# Remodelling a minibinder against an IS200/IS605 family transposase

A tyrosine on one helix of the target, an IS200/IS605 family transposase from Bacteroidota, met both a strand and a helix of a 94-residue minibinder.

Target sequence: MGQSLTKNYIHLIFSTKHRQPLISDKIEHELFSYLGGICKNLECWPIKVGGYKDHVHILCMLSKKIALMKLLEEVKTHSSKWMKTKGDEYKKFYWQDGYGAFSVNPTEIDLVIEYISNQKIHHGKRSFQDEYRAFLKKYKIEYDEHYVWD

Starting binder: KKKLFLAPMPSPSGKGFVPMLFMTDDEEDKKLFKEGYEILKEFLKDVESFKKIEKKQEIVEKKDGKLSEEDEKELLELLNKLNEDAQKKQKEKQ

Co-folded model of the target and the binder:
């Protein structure tokens, strides 16, 4: 028997307030497990949770019974409270009010799992914003080469 | 003030992009995602699902970025369709 063929695979991204790098190596495993547990309790089966320093990625199946805003409210509220119990260095822990979300094609699930698993490699020497700047430059150059000649 | 953006994210495959909805009050994020939107718009301007999600974004922007559950459902449905259409267009261009 295979799993249900739901089509609501969602990749969520959200960051700490002011992108403070509070998700240290010592706490990240517990935090990712905790985030996954919240998703599971809301019947949004967690496929992969990861991140690095200032942000998290959650790949899950969004339950048809819950709105995305409710899932985000639950994961952010409960995990923020939990982080504040983990030591004085986390008393100022807050998530940024916001998120990124995009749907995931079922055929790309393994690629997304790998992407999330390798966050330290992706961000090891650059902030998220620096990496995004580089992406935009690369994409703009590739677009100009295909459509516009000077 | 928190704003809603439609912007490209690097594809997990390393090739191309995936459209995303992102909400942020961070000023540097806003600058970057605005730039990303313009690139996305130039690529997808003729795609019907992109036109539809642009119209919905304008309505949500008039609400100062406050998403009702109904607005969220509509945006997610449009995003799913846009993701499919954007992938098709990226493959046709290769």
């Amino acid at each position: 028997m295979g799993q249900s063929l739901t089509k609501n695979y969602i990749h969520l991204i959200f960051s700490t307030k002011h992108r403070q790098p509070l998700i240290s190596d010592k706490i990240e495993h517990e935090l990712f497990s905790y985030l996954g547990g919240i998703c599971k309790n809301l019947e949004c089966w967690p496929i992969k949770v990861g991140g690095y320093k200032d942000h998290v990625h959650i790949l899950c199946m969004l339950s048809k019974k819950i709105a995305l805003m409710k899932l985000l409210e639950e994961v952010k509220t409960h995990s923020s409270k939990w982080m504040k119990t983990k030591g004085d260095e986390y008393k100022k822990f807050y998530w940024q009010d916001g998120y990124g979300a995009f749907s995931v094609n079922p055929t790309e699930i393994d690629l997304v799992i790998e992407y999330i698993s390798n966050q330290k490699i992706h961000h090891g020497k650059r902030s998220f914003q620096d990496e995004y700047r580089a992406f935009l430059k690369k994409y703009k150059i590739e677009y100009d080469e295909h459509y516009v000649w000077d | 003030k928190k704003k809603l953006f439609l912007a490209p994210m690097p594809s997990p495959s390393g090739k191309g992009f995936v459209p995303m909805l992102f909400m942020t009050d961070d000023e540097e994020d806003k600058k970057l995602f605005k730039e990303g939107y313009e690139i996305l718009k130039e690529f997808l301007k003729d795609v019907e699902s992109f036109k539809k999600i642009e119209k919905k974004q304008e309505i949500v922007e008039k609400k100062d970025g406050k998403l009702s559950e109904e607005d969220e459902k509509e945006l997610l449905e449009l995003l799913n369709k846009l993701n499919e259409d954007a992938q098709k267009k990226q493959k046709e261009k290769q």

That tyrosine was target Y132. Each step below made one or two replacements in the binder's parent sequence, meaning the best design up to that point. All structures and binding effects were computed, and would need experiments to confirm them.

## 1. L32Q

Binder L32, in helix 1, lay against target Q129, Y132 and R133. The calculation disfavored L32Q. Glutamine kept Y132 and hydrogen-bonded to the Q129 backbone but lost R133, while binder D26 lost its bond to Q129. Nonpolar packing probably suited this spot better.

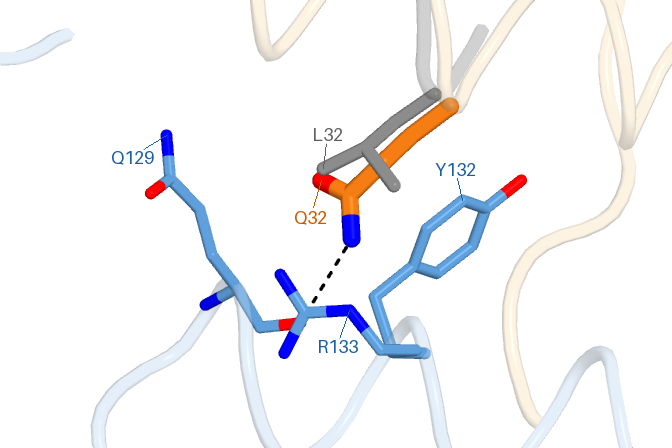
L32Q beside target Q129, Y132 and R133, with the old side chain gray, the new one orange and target residues blue. Each close-up shows one of several predicted models, with close polar atoms joined by dashes; the text counts only contacts that most of the models share.

## 2. P10F/M23N

In strand 1, binder P10 touched target F135; in strand 2, M23 shared a backbone hydrogen bond with target Y99. With P10F/M23N the modelled interface deteriorated sharply. No reliable binding arrangement emerged, and neither replacement could be blamed alone.

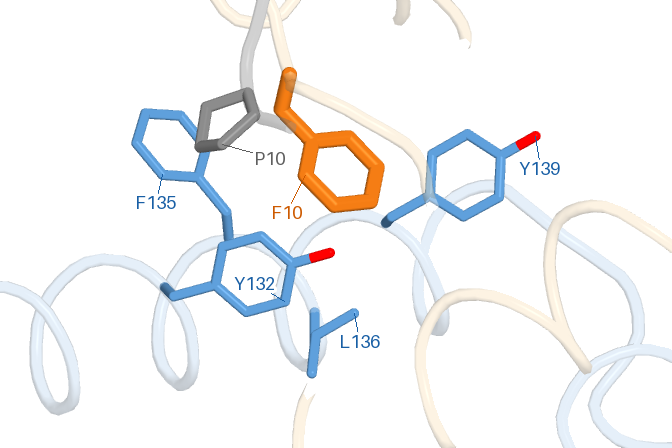
P10F with target Y132, F135, L136 and Y139.

## 3. L76F

L76F enlarged a helix 3 residue resting on target L68. The prediction hardly moved, and leucine stayed. The ring also reached target A101, without evident benefit.

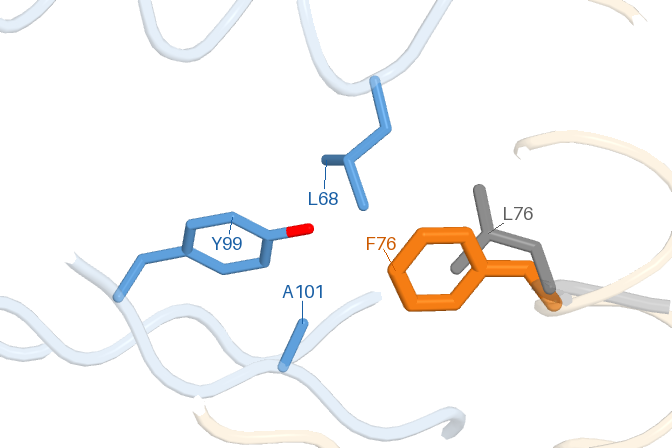
L76F with target L68, Y99 and A101.

## 4. M9F

Binder M9, in strand 1, contacted target F128 and Y132. M9F was predicted to stabilize the complex and entered the parent sequence. The ring lay among target I13, F102, Y115 and F128, probably filling this largely aromatic pocket better than flexible methionine, although binder K93 lost contact with target Y147.

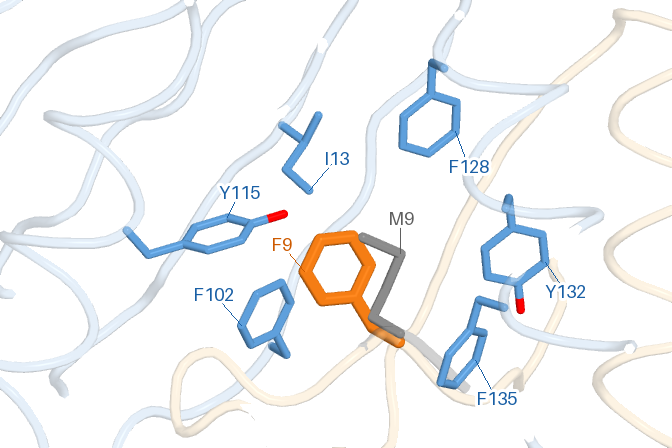
M9F among target I13, F102, Y115 and F128.

## 5. F17I

F17I replaced a strand 2 ring lying against target F135 and Y139. The modelled interface deteriorated. Isoleucine kept both partners, but binder P10 and P12 lost target Y132 and Y115, respectively, suggesting that the ring helped seat the neighboring segment.

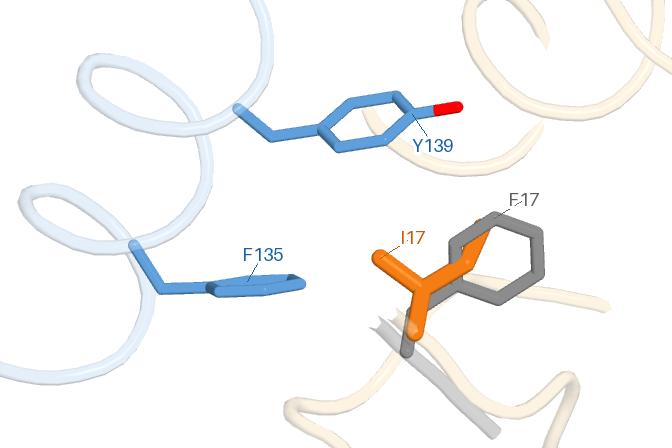
F17I beside target F135 and Y139.

## 6. E42W/N83K

Binder E42, in helix 1, touched target Y143, and N83, in helix 3, hydrogen-bonded to the backbone of target S103. E42W/N83K was strongly disfavored by the calculation. The binder could not be placed with confidence; added bulk, a lost hydrogen bond or both may have been responsible.

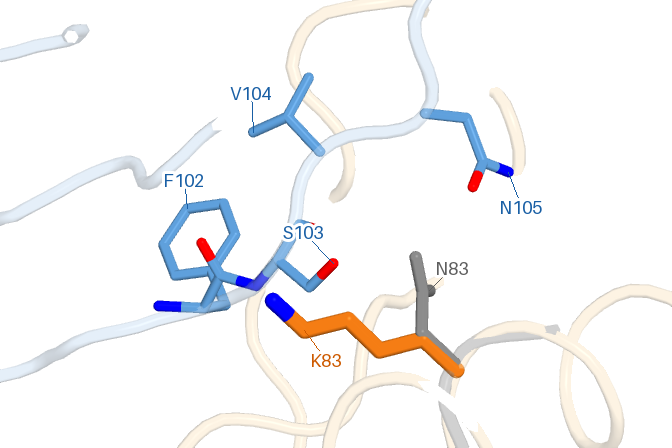
N83K laid onto the parent's pose, near target F102, S103, V104 and N105.

## 7. F9V

F9V shortened the strand 1 side chain surrounded by target I13, F102, Y115 and F128. It was predicted to destabilize the complex severely. Valine reached only F102, and binder P10, D26 and N80 also lost contacts. It was probably too small to span the pocket.

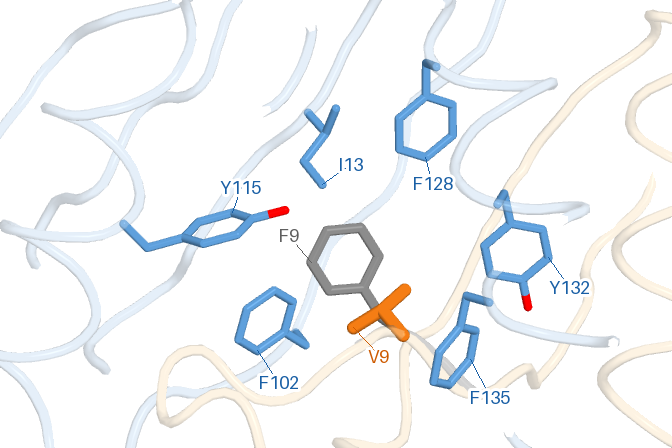
F9V among target I13, F102, Y115 and F128.

## 8. F9Y/I39L

F9Y/I39L added a hydroxyl to the same pocket ring and altered a helix 1 residue touching target L136 and Y139. The calculation showed no clear preference, so the parent stood. Tyrosine contacted target F102 and hydrogen-bonded to Y115 but lost I13 and F128, while leucine added target K140. Gains and losses may have cancelled.

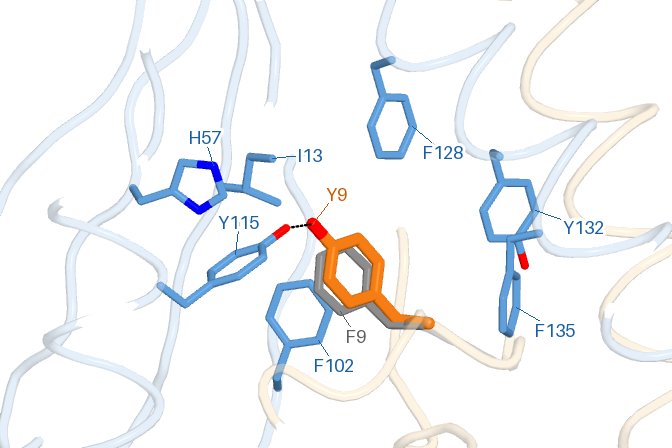
F9Y with target I13, H57, F102, Y115 and F128.

## 9. F43V

Binder F43, in helix 1, leaned on target Y143. F43V left the modelled interface about as good as before and was not adopted. Valine touched both target Y139 and Y143, so a ring seemed dispensable here.

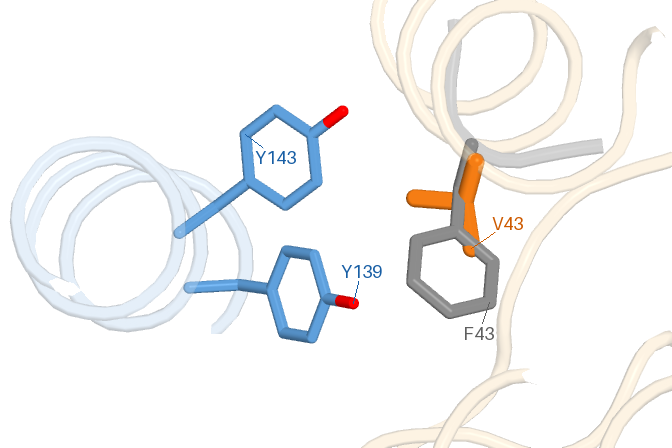
F43V beside target Y139 and Y143.

## 10. D29H

From helix 1, binder D29 formed a salt bridge with target R19 and a hydrogen bond with target Q129. The calculation heavily disfavored D29H and gave no dependable pose. Histidine, lacking a negative charge, was presumably a poor partner for the arginine.

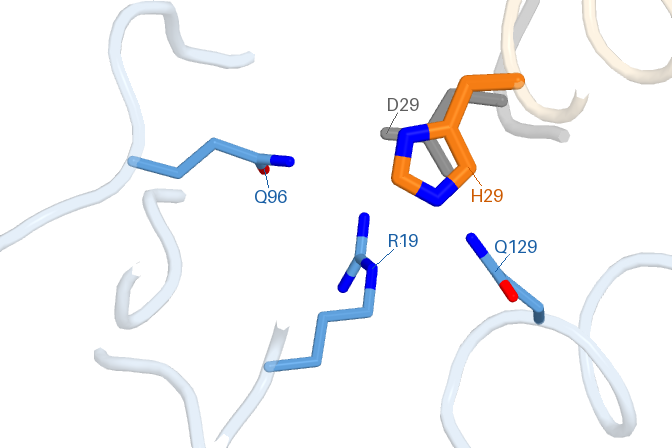
D29H laid onto the parent's pose, near target R19, Q96 and Q129.

## 11. P8I

Binder P8, in strand 1, touched target F135, and its backbone hydrogen-bonded to target Y132. P8I was predicted to destabilize the complex greatly. The binder's placement became uncertain, perhaps because proline's ring had held the backbone in a suitable shape.

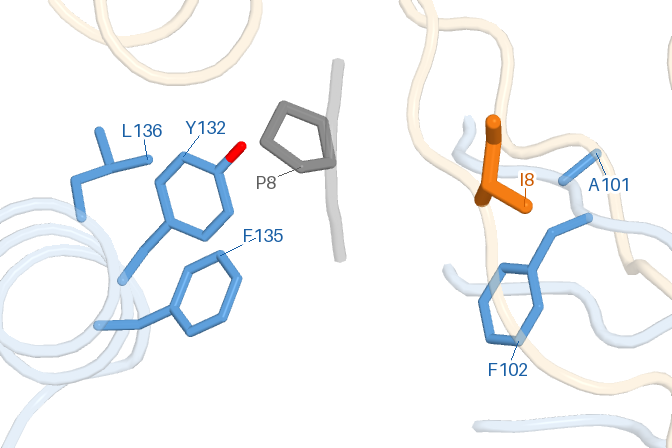
P8I laid onto the parent's pose, near target F102, Y132 and F135.

## 12. E72I

In helix 3, binder E72 lay against target A67 and L68 and hydrogen-bonded to the backbone of L68 and M69. With E72I the modelled interface deteriorated. Isoleucine touched L68 and M69, but its side chain could not accept hydrogen bonds, a likely cause. Binder P10 and P12 also lost contacts.

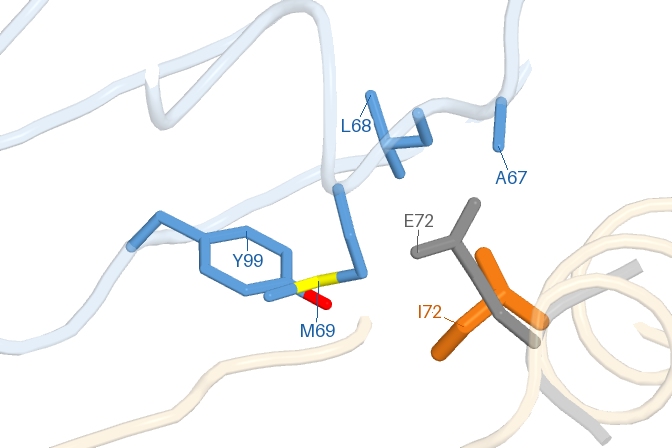
E72I beside target A67, L68 and M69.

## 13. F22L

Binder F22, in strand 2, covered target Y99 and G100. F22L was disfavored by the calculation. Leucine retained only G100, suggesting that a flat ring fitted this strand better. Elsewhere, binder F33 gained target F128, and binder N80 lost its packing against target S103.

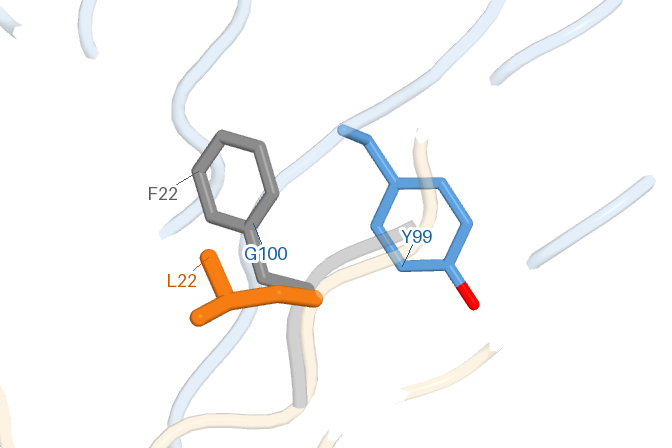
F22L beside target Y99 and G100.

## 14. M23L/F33M

Binder M23, in strand 2, met target Y99 through packing and a backbone hydrogen bond, while F33, in helix 1, touched target Y132. The modelled interface improved with M23L/F33M, and both were carried forward. Leucine kept the Y99 interactions and added target G98, methionine still touched Y132, and binder M20 lost target G100. The two replacements' contributions could not be separated.

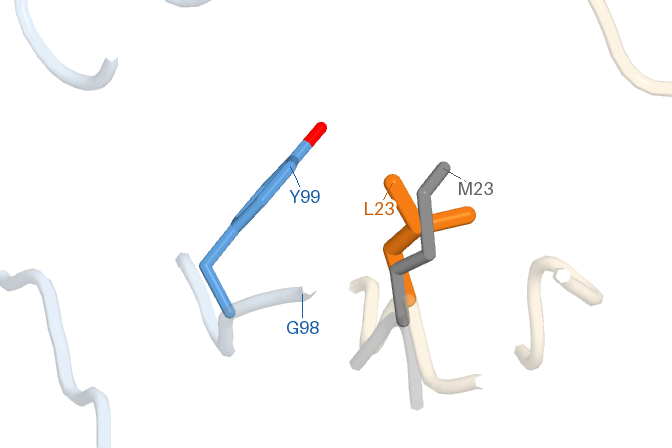
M23L beside target G98 and Y99.

## 15. N80Q

N80Q lengthened a helix 3 amide that touched and hydrogen-bonded to target S103. The calculation favored it, and it joined the parent sequence. Glutamine still touched S103 but lacked the hydrogen bond, so the contacts did not explain the gain.

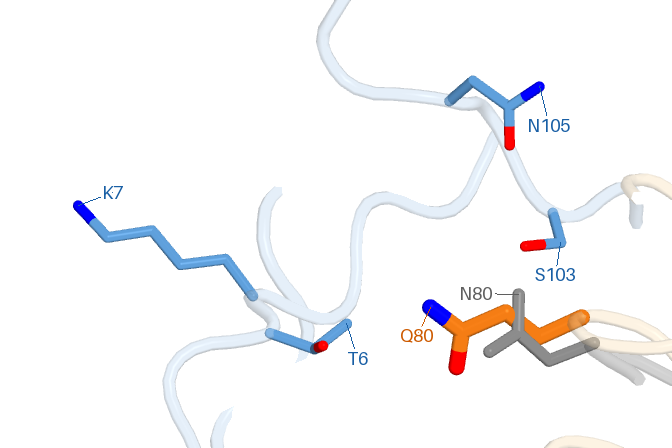
N80Q with target T6, K7, S103 and N105.

## 16. G36K

Binder G36, in helix 1, only grazed target Y132 and L136. With G36K the modelled interface deteriorated drastically. No trustworthy pose remained, probably because the closely approaching helices left no room for a long, charged side chain.

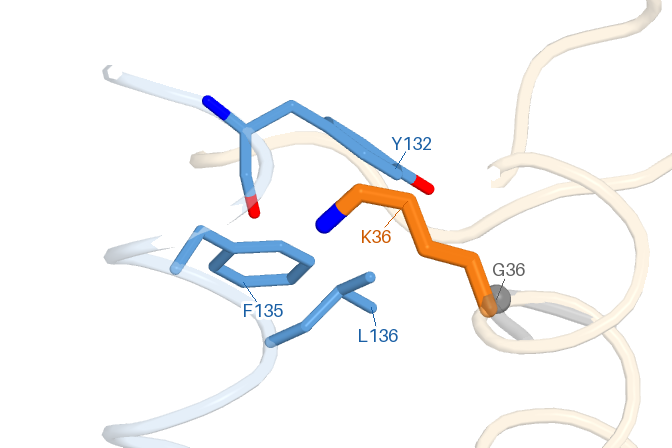
G36K laid onto the parent's pose, near target Y132, F135 and L136.

## 17. F22Y

F22Y added a hydroxyl to the strand 2 ring, which now touched target Y99, G100 and F128. Predicted stability was essentially unchanged, and phenylalanine stayed. Tyrosine preserved those contacts and hydrogen-bonded to target R19, a gain perhaps offset by the cost of shedding water.

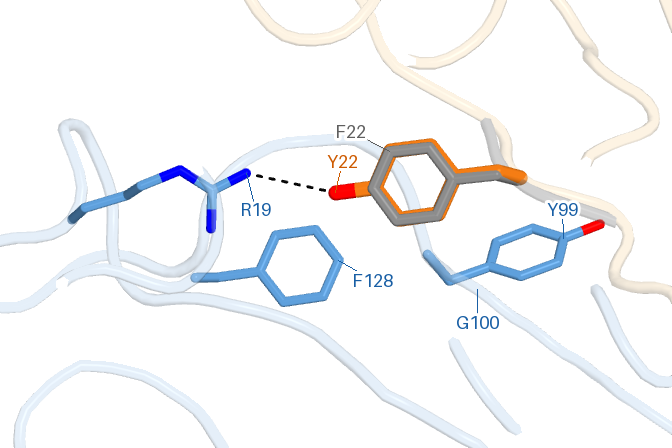
F22Y with target R19, Y99, G100 and F128.

## 18. Q80L

Q80L made the helix 3 side chain against target S103 nonpolar. It was predicted to destabilize the complex. Leucine still touched S103, but binder N83 lost a hydrogen bond to target N105, and binder L67 lost target M69. This position may have preferred glutamine's combination of length and polarity.

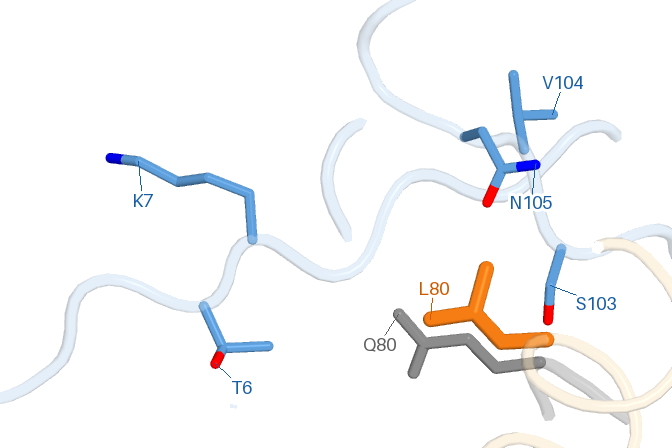
Q80L with target T6, K7, S103 and N105.

## The resulting design

The best design carried M9F/M23L/F33M/N80Q. It was strongly favored over the start by the calculation, and its interface was confidently predicted.

Final binder: KKKLFLAPFPSPSGKGFVPMLFLTDDEEDKKLMKEGYEILKEFLKDVESFKKIEKKQEIVEKKDGKLSEEDEKELLELLQKLNEDAQKKQKEKQ

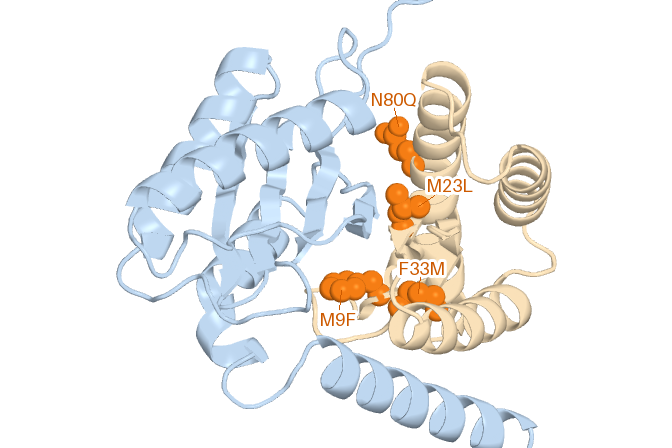
The final complex, with the target pale blue, the binder pale orange and side chains differing from the start as orange spheres.

## What the predictions favored

The modelled interface rested on backbone pairing of binder residues 21 and 23 with target A101 and Y99, flanked by hydrophobic packing. On the binder, the predictions favored aromatic rings at 9, 17 and 22, leucine at 32, and L23 with M33 as a pair. Among polar positions, they favored D29 facing target R19, E72 against the backbone of target L68 and M69, and Q80 beside target S103. Binder positions 43 and 76 tolerated the hydrophobic alternatives tried.

The calculations argued most strongly against shrinking the side chain at 9, removing the charge at 29, replacing proline at 8 or crowding glycine at 36. Binder P10, E42 and N83, changed only within strongly disfavored pairs, were safest left alone.